The target is a bacterial universal stress protein, a member of a family that helps cells endure harsh conditions. The site combines an exposed β-strand near its C-terminus with a neighbouring helix and the start of the chain. All structures and binding effects described here come from computation, not from measurement.

Target sequence: MYKDILLAVDLAHENTQSNAVASAVAFAQQFDARLHLITVVPDFGMSIVGGFFPPDYEKKVLEKAKNDLHSFSGKAIPEGLAVQHIVGHGAAYREILRYAEETKCDLIVMASHRPEVSDHLIGPNTMKVVGHANCSVLVVRS

The starting design, a 70-residue minibinder: NDEDADVWFRLNIPYSQLKKMKKHLLRMAKLLVKAAKKYGAVYFIFQEDGKAKKIFRYNAKKGKVEEIPN

In silico complex, binder last:
């Protein structure tokens, strides 16, 4: 049924995503699917004129995100699953949608925001992905 | 009622495949509940043009997937 599963992770909030990660892993094991782990680094050009950053600042941020994603993957994803690691750069929902299309994923898995006091919001990137995806989307509350 | 839902599964599947998918919905719901152990409800939402066409809910007490009204 599913062959390629995109799992979006927010490395700043690793602990709030365990149910979404477990669900993606369970589906990958059940359907013998490849996992594509994506994390997205914000676009610095939106807030600062490019001349204000040192020339290698963006490279350092992207390298750190790559290393953090691999470390997260090693802790969270069981051995024996085929895993691709993706670091996107820009708006999170756009990068998630773009890579889902490019890798021909048939499922996107995301965590939702879940305030303990009230259940007001699924995160804005999650809502945009659900509204625009051309494949199935699994949203898991923590 | 449905505000306690722990999982929303938006299925981008042609409506013509819906009958074939009923058997798979139960299997998917059981897989999700086993994986996380905390799910109270699993919703399967079939959408077209951004609007829900059909909604199904897994009822863990009955062990069944049931269609619910929009």
């Amino acid at each position: 049924m599913y062959k390629d599963i995109l799992l979006a992770v927010d490395l700043a909030h690793e602990n709030t995503q365990s149910n979404a990660v477990a669900s993606a892993v369970a589906f990958a094991q059940q359907f013998d699917a490849r996992l594509h782990l994506i994390t997205v680094v914000p676009d610095f050009g939106m807030s600062i004129v490019g001349g204000f950053f040192p020339p290698d600042y963006e490279k350092k941020v992207l390298e750190k995100a790559k290393n953090d994603l691999h470390s997260f993957s090693g802790k969270a994803i069981p051995e024996g699953l085929a895993v691709q690691h993706i670091v996107g750069h820009g708006a999170a929902y756009r990068e998630i949608l773009r890579y889902a299309e490019e890798t021909k994923c048939d499922l996107i898995v995301m965590a939702s925001h879940r305030p303990e006091v009230s259940d007001h919001l699924i995160g804005p990137n999650t809502m945009k992905v659900v509204g625009h995806a051309n494949c199935s989307v699994l949203v898991v509350r923590s | 009622n449905d505000e306690d839902a722990d999982v929303w599964f938006r299925l981008n599947i042609p409506y013509s495949q819906l009958k074939k998918m009923k058997k798979h919905l139960l299997r998917m719901a059981k897989l999700l509940v086993k994986a996380a152990k905390k799910y109270g409800a699993v919703y399967f939402i079939f959408q077209e043009d951004g609007k829900a066409k059909k909604i199904f809910r897994y009822n863990a007490k009955k062990g069944k997937v049931e269609e619910i009204p929009n």

The binder lays its first strand alongside target residues Val137 to Arg141, and its first helix against the target helix that carries Ser23 and Phe27. Each mutant is compared with the parent sequence, meaning the best design up to that point.

Binder Asp6, in the loop before the strand, makes a backbone hydrogen bond with target Arg141. What happens with Asp6Glu, which keeps the charge and lengthens the side chain?

Prediction: The mutant underperforms in silico, and the parent sequence stays. No reliable pose emerges, so the cause is uncertain, but a negative charge alone appears insufficient here.

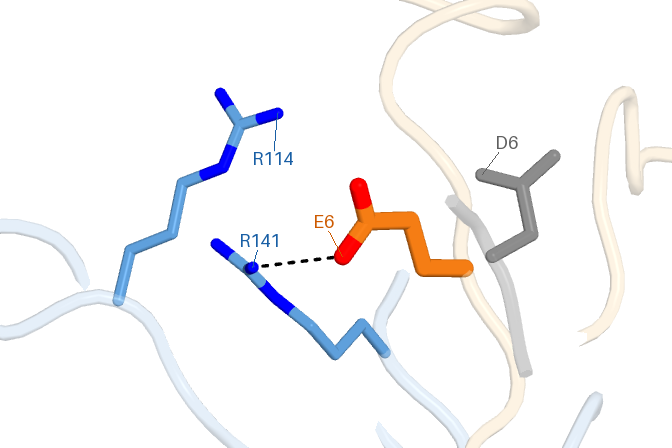
Asp6Glu near target Arg114 and Arg141, with the old side chain gray, the new one orange and target residues blue. Dashes in these pictures mark polar contacts in a single prediction; the text counts only contacts that most of the models share.

On the binder helix, His24 rests on target Met1, Met28 on target Phe27, and Leu31 on target Ala26, Phe27 and Gln30. How does the combination of His24Asn, Met28Leu and Leu31Ile fare?

Prediction: It is expected to enhance affinity greatly, and it becomes the parent sequence. Asn24 and Ile31 keep their predecessors' partners, while Leu28 reaches target Met1 and Phe31 as well as Phe27. Fuller coverage of this hydrophobic patch is a plausible reason, though no single mutation can take the credit.

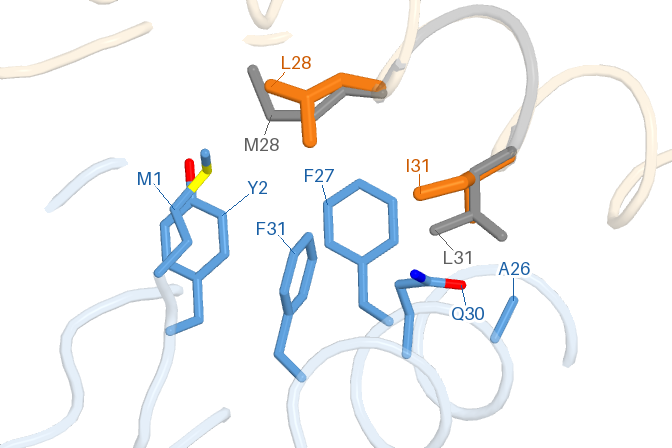
Leu31Ile and Met28Leu with target Met1, Tyr2, Ala26, Phe27, Gln30 and Phe31.

In this parent sequence, binder Asp6 forms both a backbone hydrogen bond and a salt bridge with target Arg141. What does the small, neutral side chain of Asp6Ser do?

Prediction: Expected affinity falls sharply, and the mutation is dropped. The salt bridge is gone, and the Ser6 backbone pairs with target Val139 instead, suggesting that the strand has slipped. Since glutamate also fared poorly, aspartate's length and charge may both matter in this arrangement.

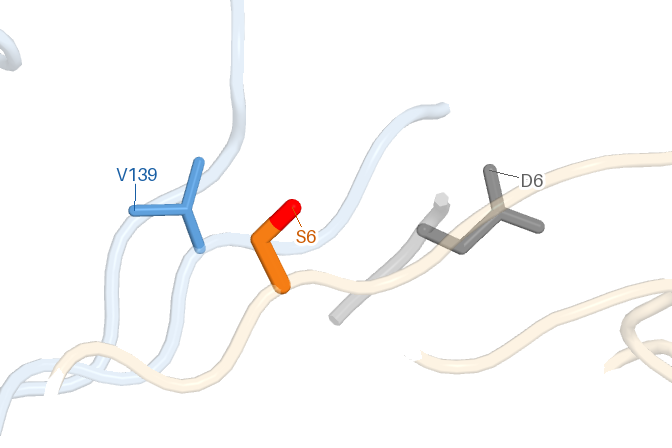
Asp6Ser near target Val139, with the old binder laid onto the new pose.

Binder Trp8, on the strand, pairs through its backbone with target Val139. What follows from shrinking its ring with Trp8Phe?

Prediction: This mutant underperforms the parent sequence in silico and is set aside. Phe8 keeps the backbone bond and leans on target Arg141, while binder Arg10 gains hydrogen bonds to the backbone of target Ala133 and Cys135. These contacts do not explain the decline.

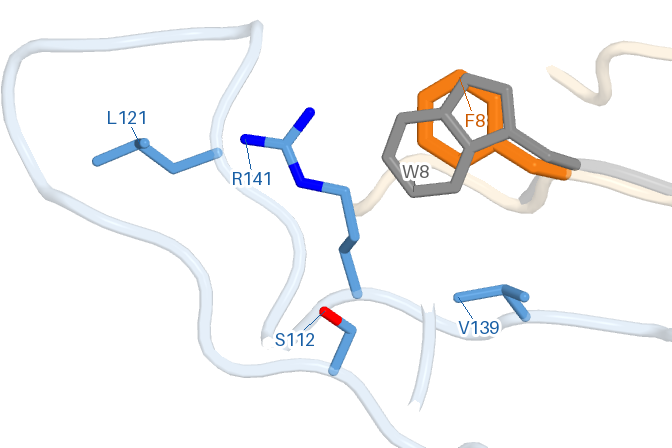
Trp8Phe among target Ser112, Leu121, Val139 and Arg141.

Binder Asp6 holds target Arg141, Leu28 covers target Met1, Phe27 and Phe31, and Ala36 touches target Asn19. What is the effect of Asp6Glu, Leu28Ile and Ala36Glu together?

Prediction: The trio is expected to reduce affinity severely and is discarded. The model finds no dependable pose. Asp6Glu was unfavorable alone in an earlier parent sequence and may contribute, but the effects of the other two cannot be separated.

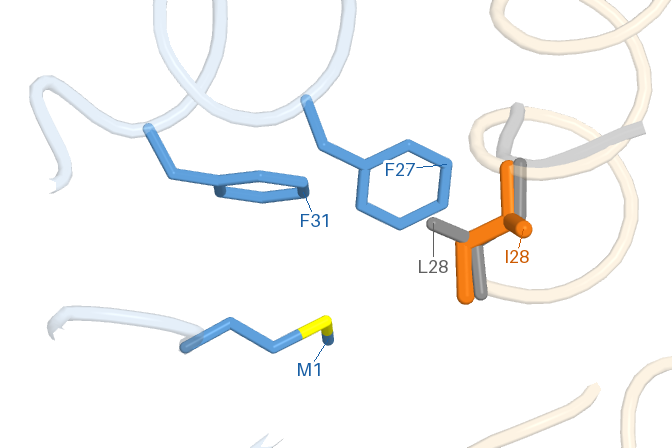
Leu28Ile beside target Met1, Phe27 and Phe31.

Binder Arg10 lies against target Val130 and pairs its backbone with target Val137. What if Arg10Ile puts a branched hydrocarbon there?

Prediction: The mutant outperforms by a wide margin in silico and takes over as the parent sequence. Ile10 keeps the backbone bond and packs against both valines. Elsewhere, binder Ala5 gains a backbone bond to target Arg141, Asn12 bonds to the backbone of target Cys135, and Lys38 meets target Asn19. Isoleucine favors β-strands, and it probably suits this nonpolar surface better than a charged side chain does.

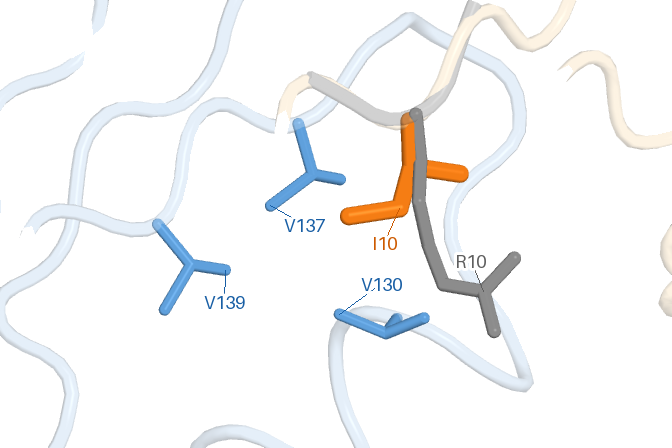
Arg10Ile with target Val130, Val137 and Val139.

Binder Ile10 now sits against target Val130 and Val137. How does Ile10Lys, with its long aliphatic stem and charged tip, compare?

Prediction: A large loss of affinity is expected, so isoleucine stays. Lys10 still touches both valines and even adds hydrogen bonds to the backbone of target Val130 and Ala133, while binder Asn12 changes partners. Arginine and lysine both trail isoleucine, which suggests that such bonds do not repay the cost of placing a charge against this patch.

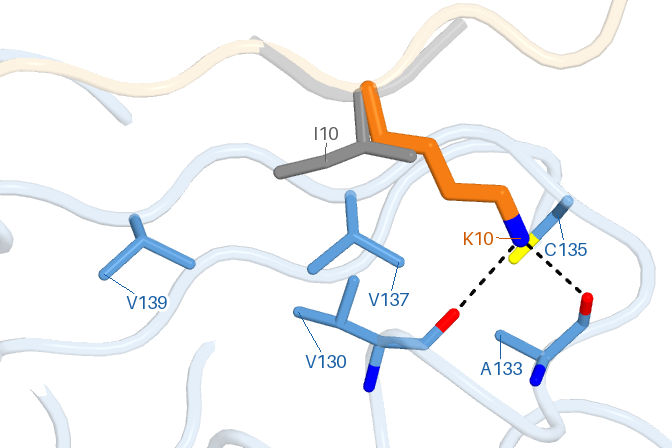
Ile10Lys with target Val130, Ala133, Cys135, Val137 and Val139.

Binder Phe9 nestles among target Tyr2, Phe27, Leu107 and Leu138. What does replacing the ring through Phe9Met bring?

Prediction: Computed affinity is essentially unchanged, and Phe9 is retained. Met9 loses target Leu107 but keeps the other three partners, with small gains and losses elsewhere. A flexible hydrophobic side chain seems able to stand in for the aromatic one.

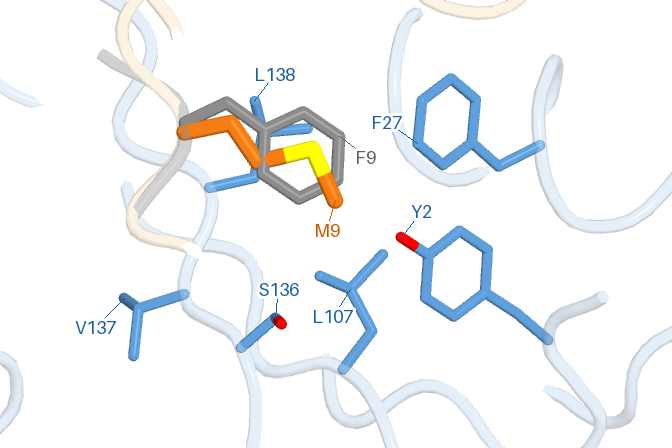
Phe9Met among target Tyr2, Phe27, Leu107 and Leu138.

Arg27, on the binder helix, leans on target Phe31. What comes of removing its charge with Arg27Gln?

Prediction: The mutant and the parent sequence are about level in silico, so the mutation is not adopted. Gln27 only grazes target Gln30 and Phe31, implying that the arginine's contact contributes little.

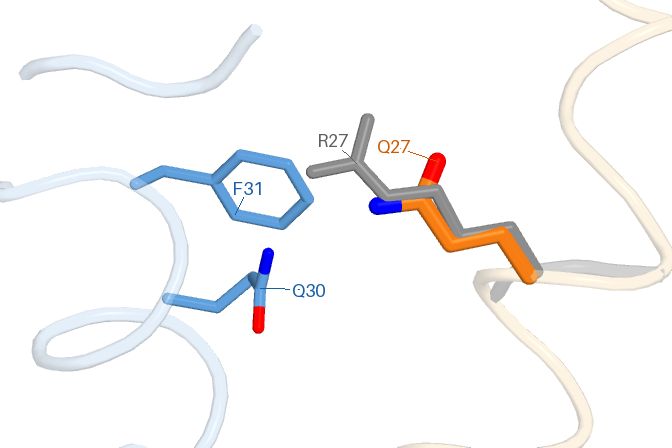
Arg27Gln beside target Gln30 and Phe31.

Binder Ala35, further along the helix, makes only faint contact with target Ala22, Ser23 and Ala26. What happens when Ala35Phe adds a large ring?

Prediction: Affinity is expected to drop steeply, and alanine remains. No convincing pose is found. The two helices probably approach too closely here to admit a ring, so light contact need not mean spare room.

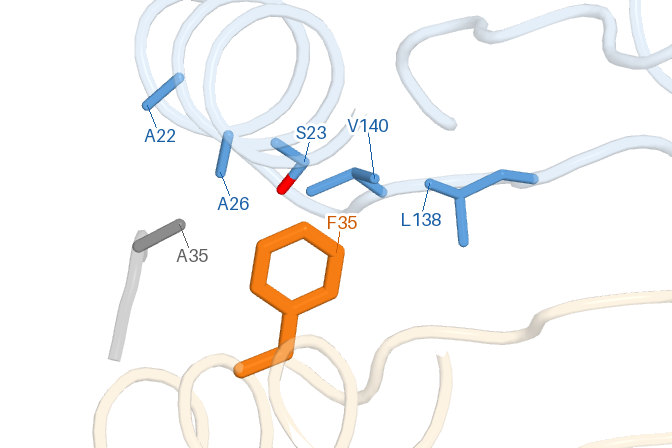
Ala35Phe laid onto the earlier pose, near target Ala22, Ser23, Ala26, Leu138 and Val140.

Binder Phe9 and Leu28 both touch target Phe27 and its hydrophobic neighbours, while Asn12 hydrogen-bonds to target Ala133, Cys135 and Ser136. How do Phe9Asn, Asn12Asp and Leu28Gln perform together?

Prediction: They underperform badly in silico and are not kept. The mutant has no trustworthy pose. Turning two hydrophobic contacts polar is a likely cause, although the new charge at binder position 12 could also contribute.

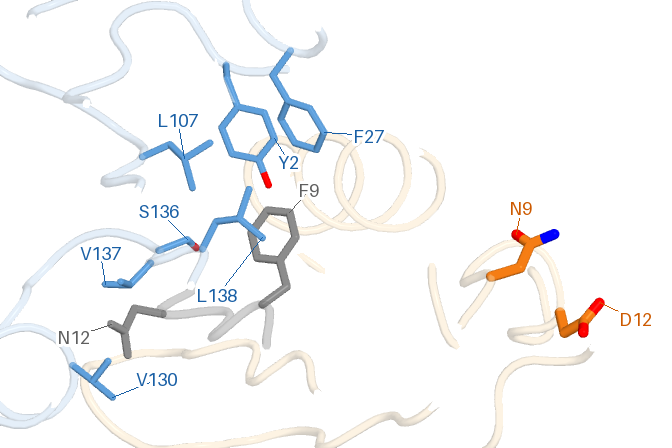
Phe9Asn and Asn12Asp laid onto the earlier pose, near target Tyr2, Phe27, Leu107, Val130 and Ser136 to Leu138.

Binder Glu3 has no lasting contact with the target, Arg27 touches target Phe31, and Leu32 packs against target Phe27 and Leu138. Where do Glu3Gln, Arg27Ile and Leu32Tyr lead?

Prediction: The combination is expected to reduce affinity, and the parent sequence stands. Neither Gln3 nor Ile27 holds a steady contact, and Tyr32 meets target Ser23 and Val140 in place of leucine's partners. Binder Ala5 and Asn12 also each lose a backbone bond. Tyrosine may be too bulky for the leucine's niche, but it is not tested alone.

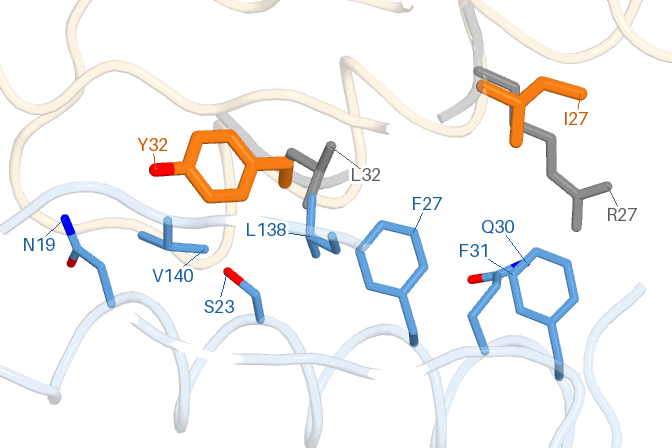
Leu32Tyr and Arg27Ile near target Ser23, Phe27, Phe31, Leu138 and Val140.

Binder Asn12 touches target Cys135 and hydrogen-bonds to target Ala133, Cys135 and Ser136. What is the result of Asn12Ile, whose side chain cannot form hydrogen bonds?

Prediction: This mutant outperforms in silico and is the new parent sequence. The pose shifts, with the binder strand sliding by two residues. Ile12 now packs on target Val130 and pairs with Val137, the role Ile10 had held. Binder Trp8 pairs with target Arg141 in place of Asp6, Phe9 reaches target Val140, and Val7 moves from target Leu138 to Asn19. The gain probably reflects the whole new alignment, which again presents an isoleucine to target Val130.

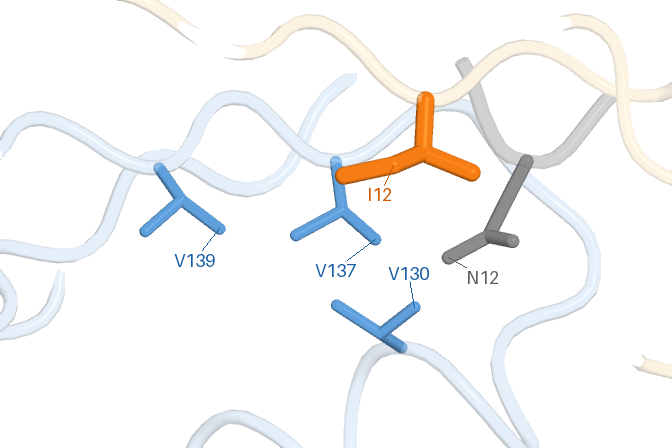
Asn12Ile with target Val130, Val137 and Val139, the old binder laid onto the new pose.

In the shifted pose, binder Arg27 still rests on target Phe31. How does Arg27Lys, a swap of one positive residue for another, turn out?

Prediction: No appreciable change in affinity is expected, and arginine stays. Lys27 lies against target Gln30 instead, and the two contacts appear interchangeable.

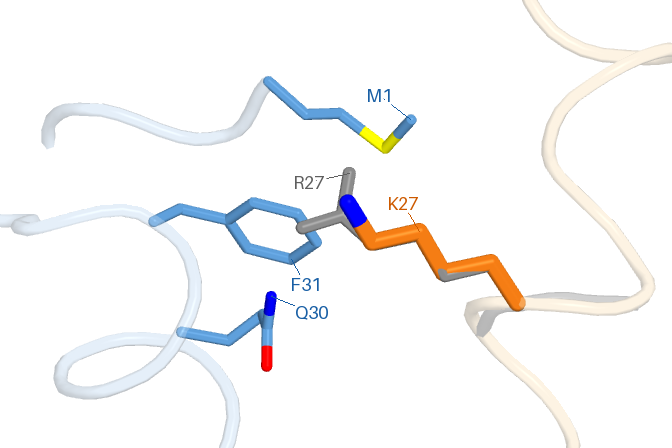
Arg27Lys near target Met1, Gln30 and Phe31.

Lys38, in the loop after the binder helix, now makes no steady contact with the target. What does Lys38Ser do?

Prediction: It ties with the parent sequence in silico and is not carried forward. Ser38 is just as detached, which probably explains why length and charge make so little difference.

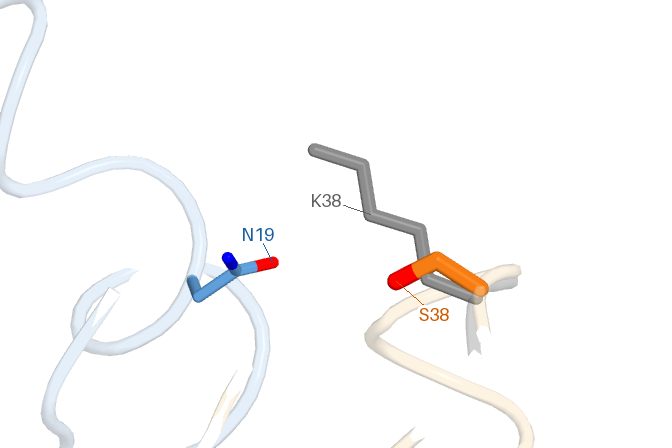
Lys38Ser near target Asn19.

Binder Arg27 continues to touch target Phe31. How does Arg27Gln behave in the realigned parent sequence?

Prediction: Expected affinity again holds steady, and the parent sequence is unchanged. Gln27 just brushes target Gln30 and Phe31, while binder Trp8 trades its packing on target Arg141 for Leu121. Binder position 27 looks peripheral in both poses.

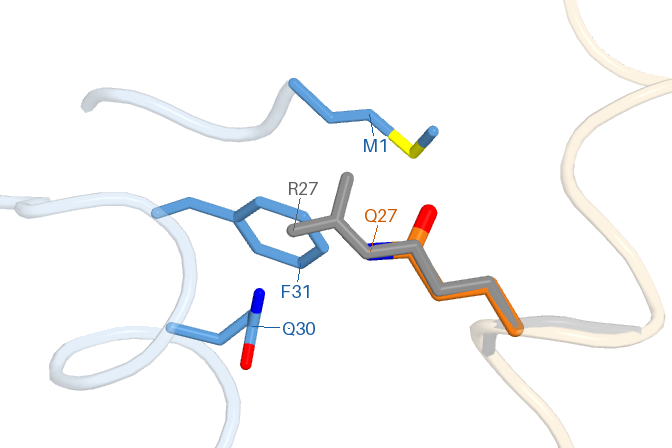
Arg27Gln near target Met1, Gln30 and Phe31.

Binder Ile12 packs against target Val130 and pairs with target Val137. What happens with the much larger side chain of Ile12Trp?

Prediction: The two perform about equally in silico, so Ile12 remains. Trp12 preserves both interactions and extends to target Met127, while binder Pro14 loses target Ser136. The spot seems open enough for a large hydrophobic residue, without rewarding the extra bulk.

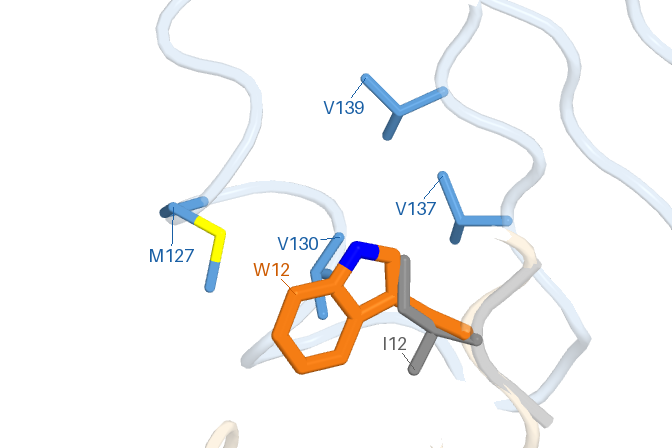
Ile12Trp with target Met127, Val130, Val137 and Val139.

Along the binder helix, Arg27 touches target Phe31, Leu28 covers target Met1, Phe27 and Phe31, and Leu32 meets target Ser23, Phe27 and Leu138. What do Arg27Phe, Leu28Tyr and Leu32Met do as a set?

Prediction: The set is expected to leave affinity much as it is, and it is not adopted. The binder's new Phe27 lies on target Gln30 and Phe31, Tyr28 exchanges target Met1 for Tyr2, and Met32 keeps target Phe27 and Leu138. Binder Met21 and Asn24 both lose target Met1. The hydrophobic patch stays covered, so gains and losses may cancel.

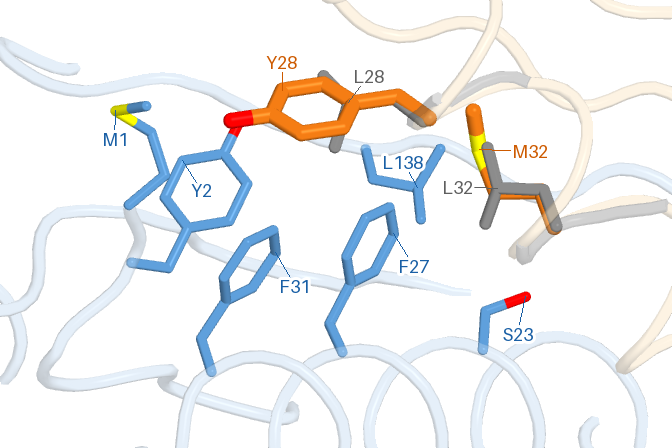
Leu28Tyr and Leu32Met among target Met1, Tyr2, Ser23, Phe27, Phe31 and Leu138.

Binder Phe9 packs against target Leu138 and Val140, Pro14 against target Cys135 and Ser136, and Met21 against target Met1. What is the outcome of Phe9Leu, Pro14His and Met21Phe?

Prediction: The mutant roughly matches the parent sequence in silico and does not replace it. Leu9 keeps only target Val140, His14 has no steady partner, and binder Gln47 loses its bond to the backbone of target Val130. Phe21 spans target Met1 and Tyr2, which might offset those losses.

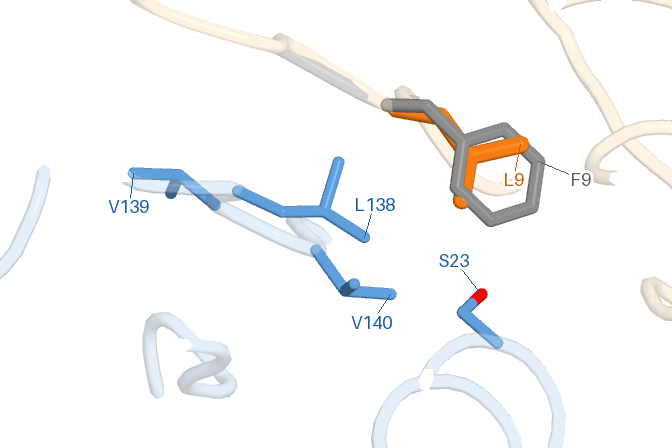
Phe9Leu near target Ser23, Leu138, Val139 and Val140.

The best design overall is therefore the Asn12Ile mutant, which also carries Arg10Ile, His24Asn, Met28Leu and Leu31Ile. It far outperforms the starting design in silico, and its interface is predicted with confidence.

Its sequence: NDEDADVWFILIIPYSQLKKMKKNLLRLAKILVKAAKKYGAVYFIFQEDGKAKKIFRYNAKKGKVEEIPN

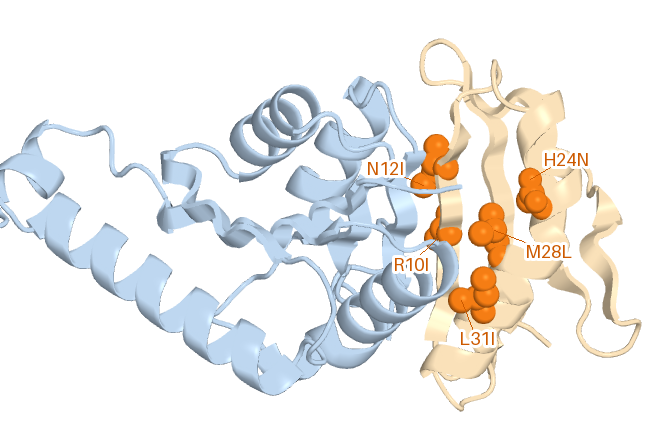
The final complex, with the target pale blue, the binder pale orange and side chains that differ from the start as orange spheres.

What, then, does this target want from a binder? The predictions favor a strand that pairs with the target's exposed edge, with binder Trp8, Ile10 and Ile12 bonding through their backbones to target Arg141, Val139 and Val137, respectively. The side chain facing target Val130 should be hydrophobic: isoleucine serves in both alignments, and tryptophan is tolerated in the final one. Binder Phe9 and Leu11 add nonpolar cover over target Leu138 and Val140.

On the binder helix, the predictions favor hydrophobic residues at positions 28, 31 and 32, gathered around target Phe27 and reaching Met1, Phe31 and Leu138. Binder positions 27 and 38 accept the single substitutions tried, with no expected gain.

The changes to avoid, all modelled before the strand shifted, are a positive charge facing target Val130, a bulky ring at binder position 35, and probably polar residues at the hydrophobic contacts. That earlier alignment also prefers the binder's Asp6 and Trp8 to the replacements tried. Overall, the predictions favor well-fitted nonpolar packing alongside backbone pairing over additional side-chain hydrogen bonds.